User: The target is a type II toxin-antitoxin system PemK/MazF family toxin from Halorussus, and the binder is a nanobody.

Target sequence: MKYDRGDVAFGVDPFGNGKNARPWVIVSDDTHPFYGEQYVALTLTSKTWYDDGVELRDDHWVRGGMPEDSKVVTWGLGSLAHDDLDPDRWQGTLRPTAVDTCVERAVGYMGLDRQHE

Starting nanobody sequence: QVQLVESGGGLVQAGGSLRLSCAASRRLDNIGTVAWFRQAPGKEREFVAKILTVDGTTTYGDSVKGRFTISRDNAEYLVYLQMDSLKPEDTAVYYCAARWYFGSSVPESEFNYWGQGTQVTVSS

The two are predicted to dock like this:
């Protein structure tokens, strides 16, 4: 199986908490040079009081969801190996427009807009 | 958070039928998996049936295959367990449980949300 853009599954914790699993949304598609073996992803958090990030609602999902209020950590970008994700803990799939919003916010942290001033 | 409430338990004669219902507080399309477990007095809790809400895929425990059917309501809040050809050994408290991901695993440790249970008693 391969993970597609918008898929949400549990995987490794990017912030050094050992073997704890965290949910990730896949933001890369089949143009990734190692599609099926590696993915670009953003992590999720239940700490939704942060000022930034994208708060998820039930209508952002094609199918699936999170039991608690969740936010996409749009600065929580990672490159994951296929084996870092757990296919038995797949949460569902976000709508493409929700993924687009997350990606636009993530790119906003990378300084592209500041080059023209 | 999801709340689960079972109903439909009771006393039934061997060979009879009973339908259990599980009402969820959120839409089933937003919940990954709903399952039924049961526990007879003095026994470990055992898996009965599960349904993956993404595509309706069902899985059954060996002791109930061919006799029980799990299904979901088109209104998206109810899961049913139709129990046919009931035996005295089916006597147990039946629990509805949920987890928020779609997977093949069935151990009860994977399920984080549980109903209070409903008693089913099958008499000889």
């Amino acid at each position: 199986m391969k993970y597609d853009r918008g898929d949400v599954a549990f995987g490794v914790d990017p912030f050094g908490n050992g073997k704890n699993a965290r949910p990730w949304v896949i933001v890369s598609d089949d143009t990734h040079p190692f599609y099926g073996e590696q993915y670009v992803a953003l992590t999720l958090t239940s700490k939704t009081w942060y000022d930034d990030g994208v708060e998820l609602r039930d209508d952002h999902w094609v199918r699936g969801g999170m039991p608690e209020d969740s936010k996409v950590v749009t600065w929580g970008l990672g490159s994951l190996a296929h084996d870092d994700l757990d296919p038995d803990r797949w949460q569902g799939t976000l709508r493409p427009t929700a993924v687009d919003t997350c990606v636009e916010r993530a790119v906003g942290y990378m300084g592209l807009d500041r080059q023209h001033e | 958070q999801v709340q689960l409430v079972e109903s439909g338990g009771g006393l039934v004669q061997a060979g009879g039928s009973l339908r259990l219902s599980c009402a969820a507080s959120r839409r089933l399309d937003n919940i990954g998996t709903v399952a039924w477990f049961r526990q007879a007095p003095g026994k470990e809790r055992e898996f009965v049936a599960k349904i993956l809400t993404v595509d309706g895929t069902t899985t059954y425990g060996d002791s109930v295959k061919g006799r029980f059917t799990i299904s979901r309501d088109n209104a998206e809040y109810l899961v049913y367990l139709q129990m046919d050809s009931l035996k005295p050994e089916d006597t147990a408290v039946y629990y509805c449980a949920a987890r928020w991901y779609f997977g093949s695993s069935v151990p009860e440790s994977e399920f984080n949300y549980w109903g209070q249970g409903t008693q089913v008693t099958v008499s000889s």

Every structure and every effect on binding discussed here is a model's reasonable estimate, not something measured at the bench. First variant: W100H, in CDR3. Real talk, is that change predicted to be bad news for binding?

Reply: Yes, predicted binding suffers, by a plain margin, so the starting design remains the parent. W100H swaps a large aromatic side chain for a smaller, more polar ring. The model doesn't settle on a reliable complex for either the parent or the variant, so it can't say what W100 or H100 does at the interface. The contacts leave this drop unexplained.

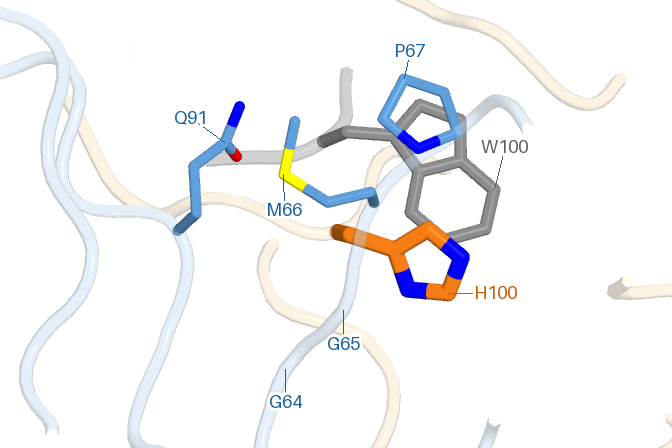
Close-up of W100H, with the old side chain in gray, the new one in orange and target residues G64, G65, M66, P67 and Q91 in blue. The close-ups each come from a single predicted structure, whose polar contacts are dashed; the discussion ignores those that don't recur across predictions.

User: Next, G103W, also in CDR3, on the same parent. True or false: with this change, the binder is predicted to bind the target less well than the parent.

Reply: True, it is predicted to bind less well, again by a plain margin, and the parent stays. The change puts the bulkiest natural side chain where glycine has none. Neither version has a dependable pose, so there are no trustworthy contacts to compare and no structural reason to offer.

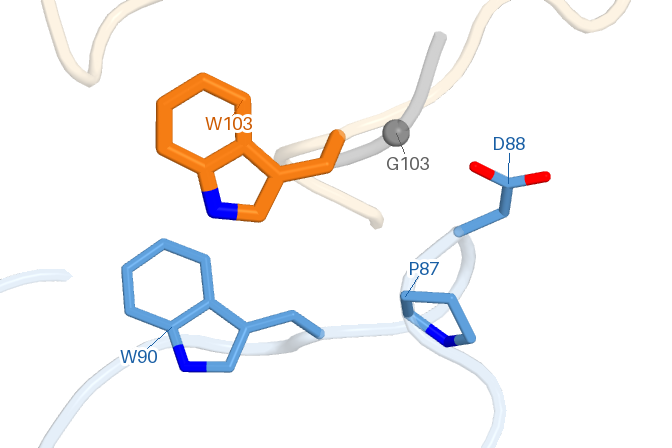
Close-up of G103W, with target residues P87, D88 and W90 drawn.

User: Now two changes together on that parent: T53D in CDR2 and Y101T in CDR3. If they were adopted, would they be worth keeping for binding purposes?

Reply: No, predicted binding plainly declines with them, and the parent is unchanged. T53D adds a negative charge, while Y101T gives up an aromatic ring for a small polar side chain. With no reliable placement before or after, the contacts don't show which change does the harm, or whether both do.

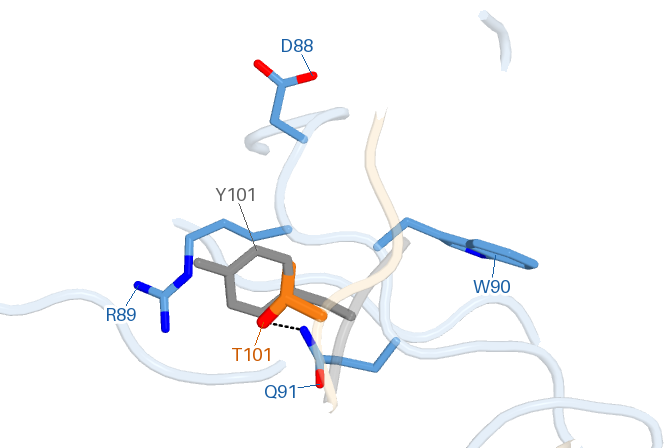
Close-up of Y101T, with target residues D88, R89, W90 and Q91 drawn.

User: Another pair on the starting design: N30D in CDR1 and Y113F near the end of CDR3. Does this compromise predicted recognition of the target?

Reply: Yes, recognition is predicted to be compromised, to a plain degree, so the parent stays. N30D replaces a neutral side chain with a negatively charged one of similar size, and Y113F removes a hydroxyl group. The model still can't place the binder with confidence in either version, so the cause stays open and neither change can be singled out.

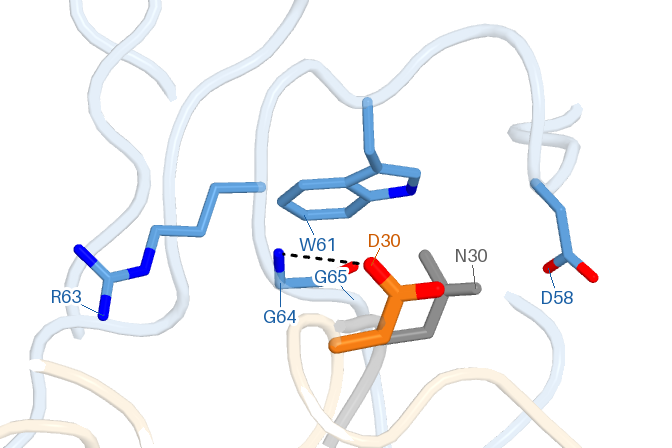
Close-up of N30D, with target residues D58, W61, R63, G64 and G65 drawn.

User: Still on the starting design: V54W, in CDR2. Is it a predicted upgrade?

Reply: Yes, a plain predicted upgrade, and the V54W design becomes the new parent. The parent's V54 had no dependable placement, but the variant does, with W54 lying against the target's R63 and W90. A likely reason is that tryptophan's broad aromatic surface can cover an arginine and another tryptophan better than a small valine can.

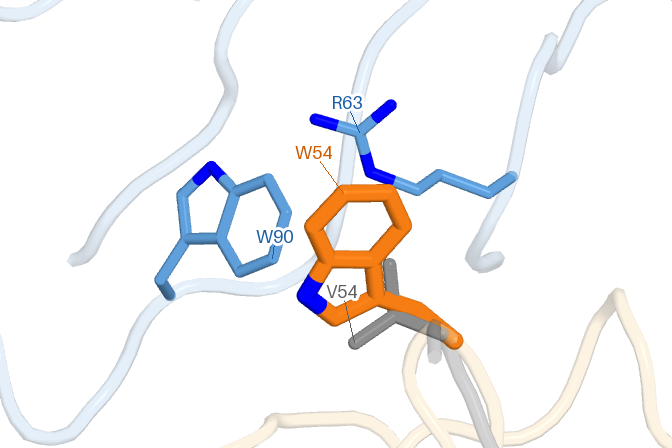
Close-up of V54W, with target residues R63 and W90 drawn.

User: With W54 now in the parent, take W54Q together with F102P in CDR3. Does the pair give this binder better predicted affinity than the parent has?

Reply: No, much poorer predicted affinity, so the parent with W54 is kept. In that parent, W54 rests against the target's R63 and W90, while F102 also presses on W90 and joins it through a backbone-to-backbone hydrogen bond. In the variant the model loses its reliable pose, and these contacts go with it. Both changes remove aromatic surface, which may contribute, but the result can't be divided between them.

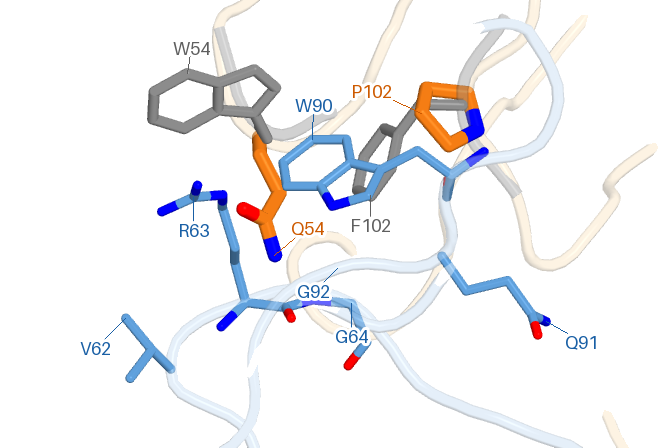
Close-up of W54Q and F102P, laid onto the earlier design's pose, with target residues V62, R63, G64, W90, Q91 and G92 drawn.

User: Back to W100H, this time on the W54 parent. Is it good news or bad news for predicted binding?

Reply: Bad news: predicted binding falls by a large margin, and the parent holds. Now there is a pose to compare with. In the parent, W100 sits against the target's G65, M66, P67 and Q91; with H100, no dependable complex remains. Histidine is smaller than tryptophan, so it probably offers less surface to cover that patch.

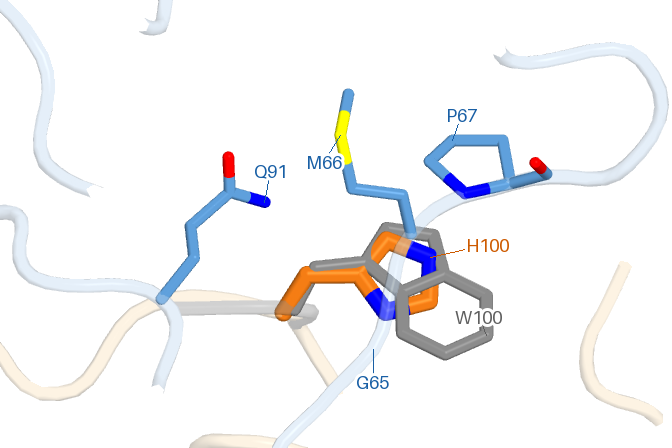
Close-up of W100H, laid onto the earlier design's pose, with target residues G65, M66, P67 and Q91 drawn.

User: And G103W on this same parent? True or false: the binder is predicted to bind less well than the parent.

Reply: True, and the predicted loss is large, so the parent doesn't change. G103 makes only slight contact with the target's D88, so little is given up directly. Even so, the variant has no trustworthy pose. One possibility is that the bulky tryptophan doesn't fit in the loop as it stands, but the contacts don't show this.

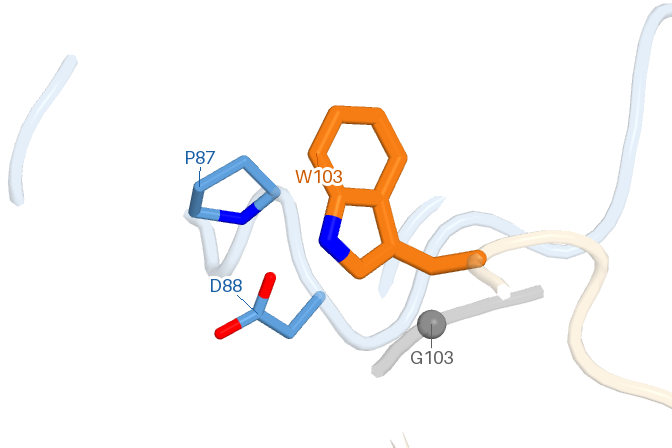
Close-up of G103W, with target residues P87 and D88 drawn.

User: What about W100H and G103W together on that parent? Would the pair be worth keeping for binding?

Reply: No, predicted binding declines sharply, and the parent remains. The parent's W100 contacts with the target's G65, M66, P67 and Q91 are no longer reliably seen, nor is G103's slight touch on D88. Each change is also predicted to be strongly harmful alone on this parent, so the pair gives no sign that one rescues the other.

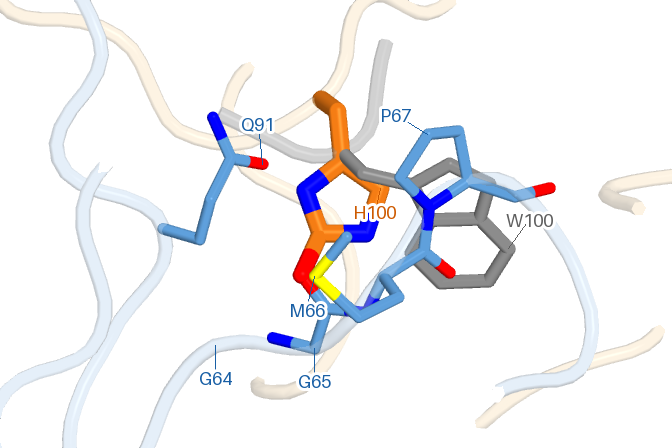
Close-up of W100H with G103W, with target residues G64, G65, M66, P67 and Q91 drawn.

User: Keep G103W, but pair it with Y101G, still on the W54 parent. Does this compromise predicted recognition?

Reply: No, predicted recognition improves by a large margin, and this double change becomes the new parent. Before, Y101 lies against the target's R89 and Q91. Afterwards G101 only grazes G65, W90 and Q91, while W103 covers F10 and R89 and hydrogen-bonds to Q91.

Elsewhere, the binder's R26 gains a salt bridge with the target's E68, Q1 gains a backbone hydrogen bond to E68, and F102 now also reaches R63. S104 loses its backbone hydrogen bond to D88. Since Y101 and W103 both use R89 and Q91, removing the tyrosine may make room for the tryptophan. Y101G isn't tested alone, so the gain belongs to the pair.

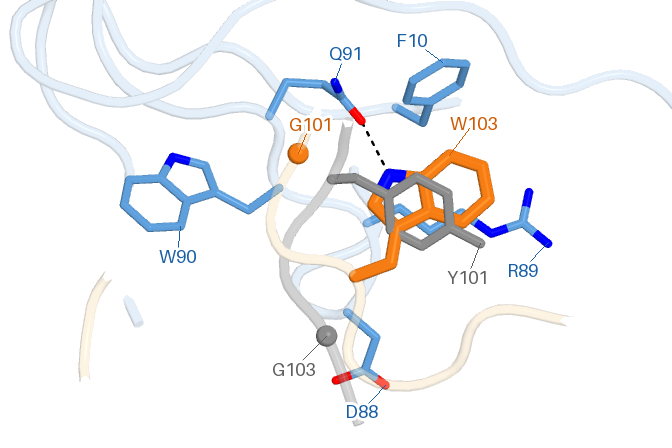
Close-up of Y101G with G103W, with target residues F10, D88, R89, W90 and Q91 drawn.

User: On this new parent, with W54, G101 and W103: N30K in CDR1 plus F102W in CDR3. Is the pair a predicted upgrade?

Reply: No, a large predicted downgrade, so the parent is retained. In it, N30's side chain hydrogen-bonds to the backbone of the target's D58 and G64 and rests on D58, and its backbone bonds to that of G65. F102 nestles among R63, G64, W90, Q91 and G92, with a backbone-to-backbone bond to W90. None of this is reliably retained. Both new side chains are larger, so crowding is possible, but this pair can't say which matters more.

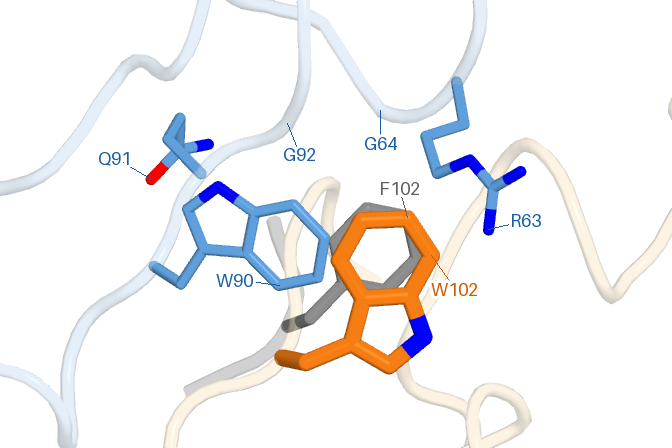
Close-up of F102W, with target residues R63, G64, W90, Q91 and G92 drawn.

User: Then N30K by itself, on the same parent. Does it give better predicted affinity than the parent has?

Reply: No, much poorer predicted affinity, and the parent stays. This time the pose survives. K30 keeps the backbone bond with the target's G65, but its side chain now hydrogen-bonds to the backbone of W61 instead of D58 and G64, and the contact with D58 is gone. Lysine's greater length probably suits this spot less well than compact asparagine. Its positive charge forms no salt bridge with D58 in the model.

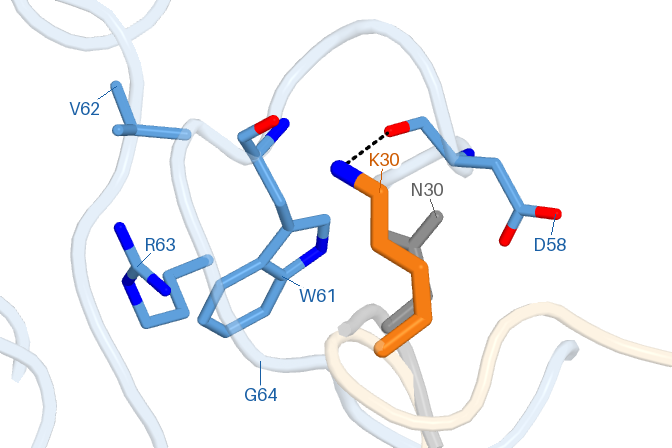
Close-up of N30K, with target residues D58, W61, V62, R63 and G64 drawn.

User: W100H on this parent, which still has W100. Good or bad news for predicted binding?

Reply: Bad news, with a large predicted drop, so the parent is unchanged. H100 keeps the same listed partners as W100: it lies against the target's G65, M66 and P67, and its backbone still bonds to Q91. The one recorded loss is elsewhere, in N30's backbone bond with G65. Histidine's smaller ring may cover the patch less fully, but the contacts don't really account for so large a fall.

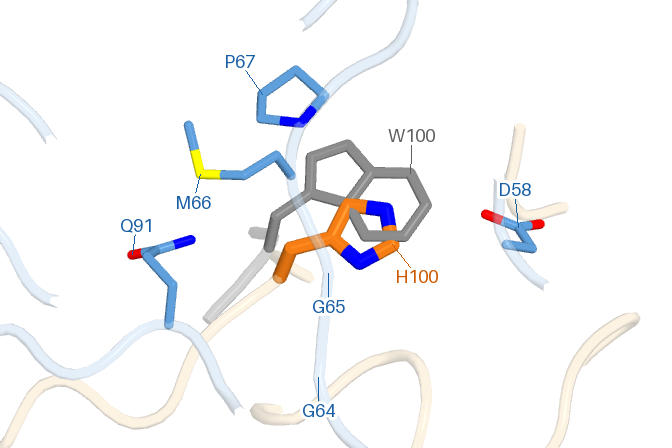
Close-up of W100H, with target residues D58, G64, G65, M66, P67 and Q91 drawn.

User: Now D29E in CDR1 with G101D in CDR3, on the same parent. True or false: the predicted binding is weaker than the parent's.

Reply: True, and much weaker, so the parent carries on. D29 joins the target's G64 through a backbone-to-backbone hydrogen bond, and G101 lightly touches G65, W90 and Q91. The variant has no reliable pose in which to find either. D29E lengthens a side chain but keeps its charge, while G101D adds bulk and charge where there was neither. The second looks more disruptive on paper, but the test doesn't separate them.

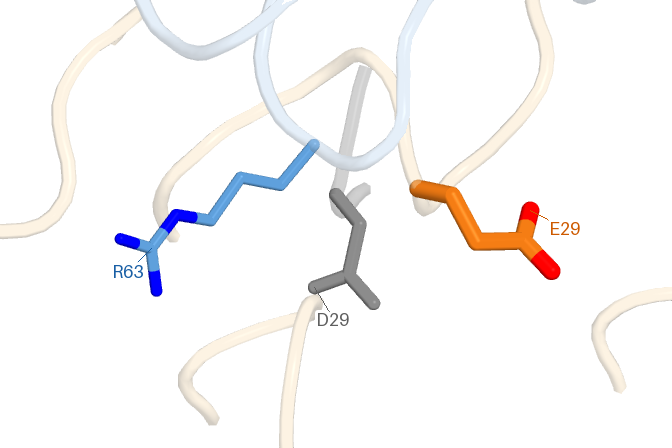
Close-up of D29E, with target residue R63 drawn.

User: Next, W100R on that parent. Would it be worth keeping for binding?

Reply: Yes, predicted binding plainly improves, and W100R joins the parent. R100 keeps its backbone bond to the target's Q91 and its contact with G65 and M66, gives up P67, and forms a salt bridge with D58. Nearby, R99 gains a hydrogen bond to Q91, and N112's side chain gains one to the backbone of P67.

There are losses too: Q1 and R26 let go of E68, and N30 loses its backbone bond with G65. The likeliest benefit is the pairing of arginine's positive charge with D58's negative one, which neither tryptophan nor a mostly neutral histidine would readily provide.

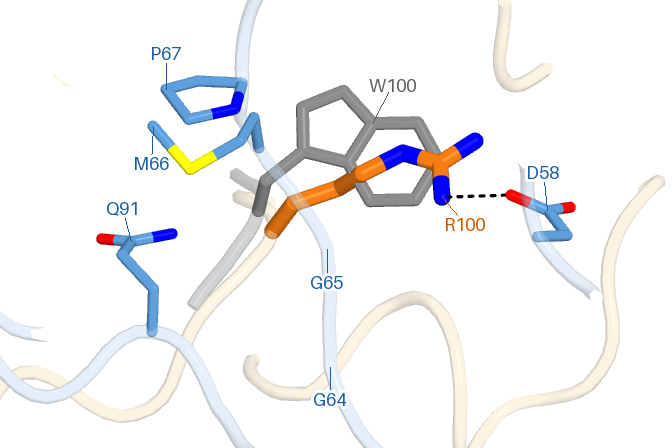
Close-up of W100R, with target residues D58, G64, G65, M66, P67 and Q91 drawn.

User: Finally, F102W alone, on the parent that now has R100. Does it compromise predicted recognition?

Reply: Yes, severely, by prediction, so the R100 parent stands. F102 is in contact with the target's R63, G64, W90, Q91 and G92 and shares a backbone-to-backbone bond with W90. With W102 the dependable pose disappears. Both residues are aromatic, so size is the likelier problem: tryptophan may be too big for a place that phenylalanine fills.

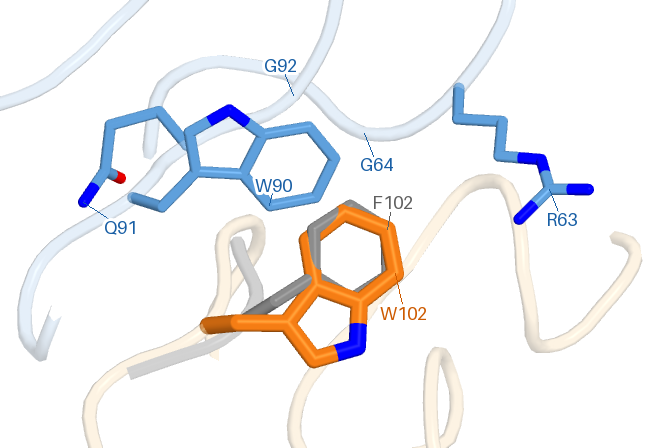
Close-up of F102W, with target residues R63, G64, W90, Q91 and G92 drawn.

User: So which design is best overall, and what does it look like?

Reply: The best is the parent that carries V54W, Y101G, G103W and W100R. Its predicted binding is far better than the starting design's, and its modelled interface is confident, though whether it really binds is unknown.

Final nanobody sequence: QVQLVESGGGLVQAGGSLRLSCAASRRLDNIGTVAWFRQAPGKEREFVAKILTWDGTTTYGDSVKGRFTISRDNAEYLVYLQMDSLKPEDTAVYYCAARRGFWSSVPESEFNYWGQGTQVTVSS

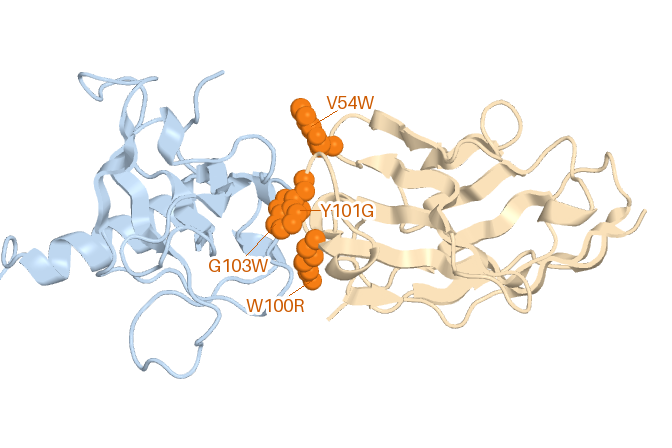
The whole final complex, with the target in pale blue, the binder in pale orange and the side chains that differ from the start as orange spheres.

User: What does this target want from a binder, then?

Reply: The predictions favor a CDR3 that does most of the work, backed by CDR1 and CDR2. At 102 they favor phenylalanine, set among the target's R63, G64, W90, Q91 and G92; tryptophan there is predicted to be very costly, even alone. At 54 they favor a broad aromatic, since tryptophan covers R63 and W90 where valine gave no reliable pose. Glutamine at 54 was tried only alongside F102P, so its own cost is unknown.

Position 100 favors a long, positively charged side chain that can reach D58 while still lying against G65 and M66. Tryptophan is a workable second choice, and histidine is predicted to be worse than tryptophan on every parent tried. At 103, tryptophan is favored for F10, R89 and Q91, but only with glycine at 101; beside Y101 it is predicted to hurt. Aspartate at 101 is best treated with caution, as it was tested only with D29E.

Around these, the final model has R26 in a salt bridge with D58, D29 bonded to G64 through the backbone, R99 against P67 and bonded to Q91, S104 bonded to D88, and N112 holding the backbone of P67. Those positions are sensible to leave alone, though most were never tested singly. Position 30 favors asparagine over lysine, while aspartate there remains unresolved because it came with Y113F.

In short, the predictions favor aromatic cover over R63, W90, F10 and R89, positive charge facing D58, and a small residue at 101 beside a large one at 103. They warn against extra bulk at 102, and against assuming that a change that fails in one loop will fail in another.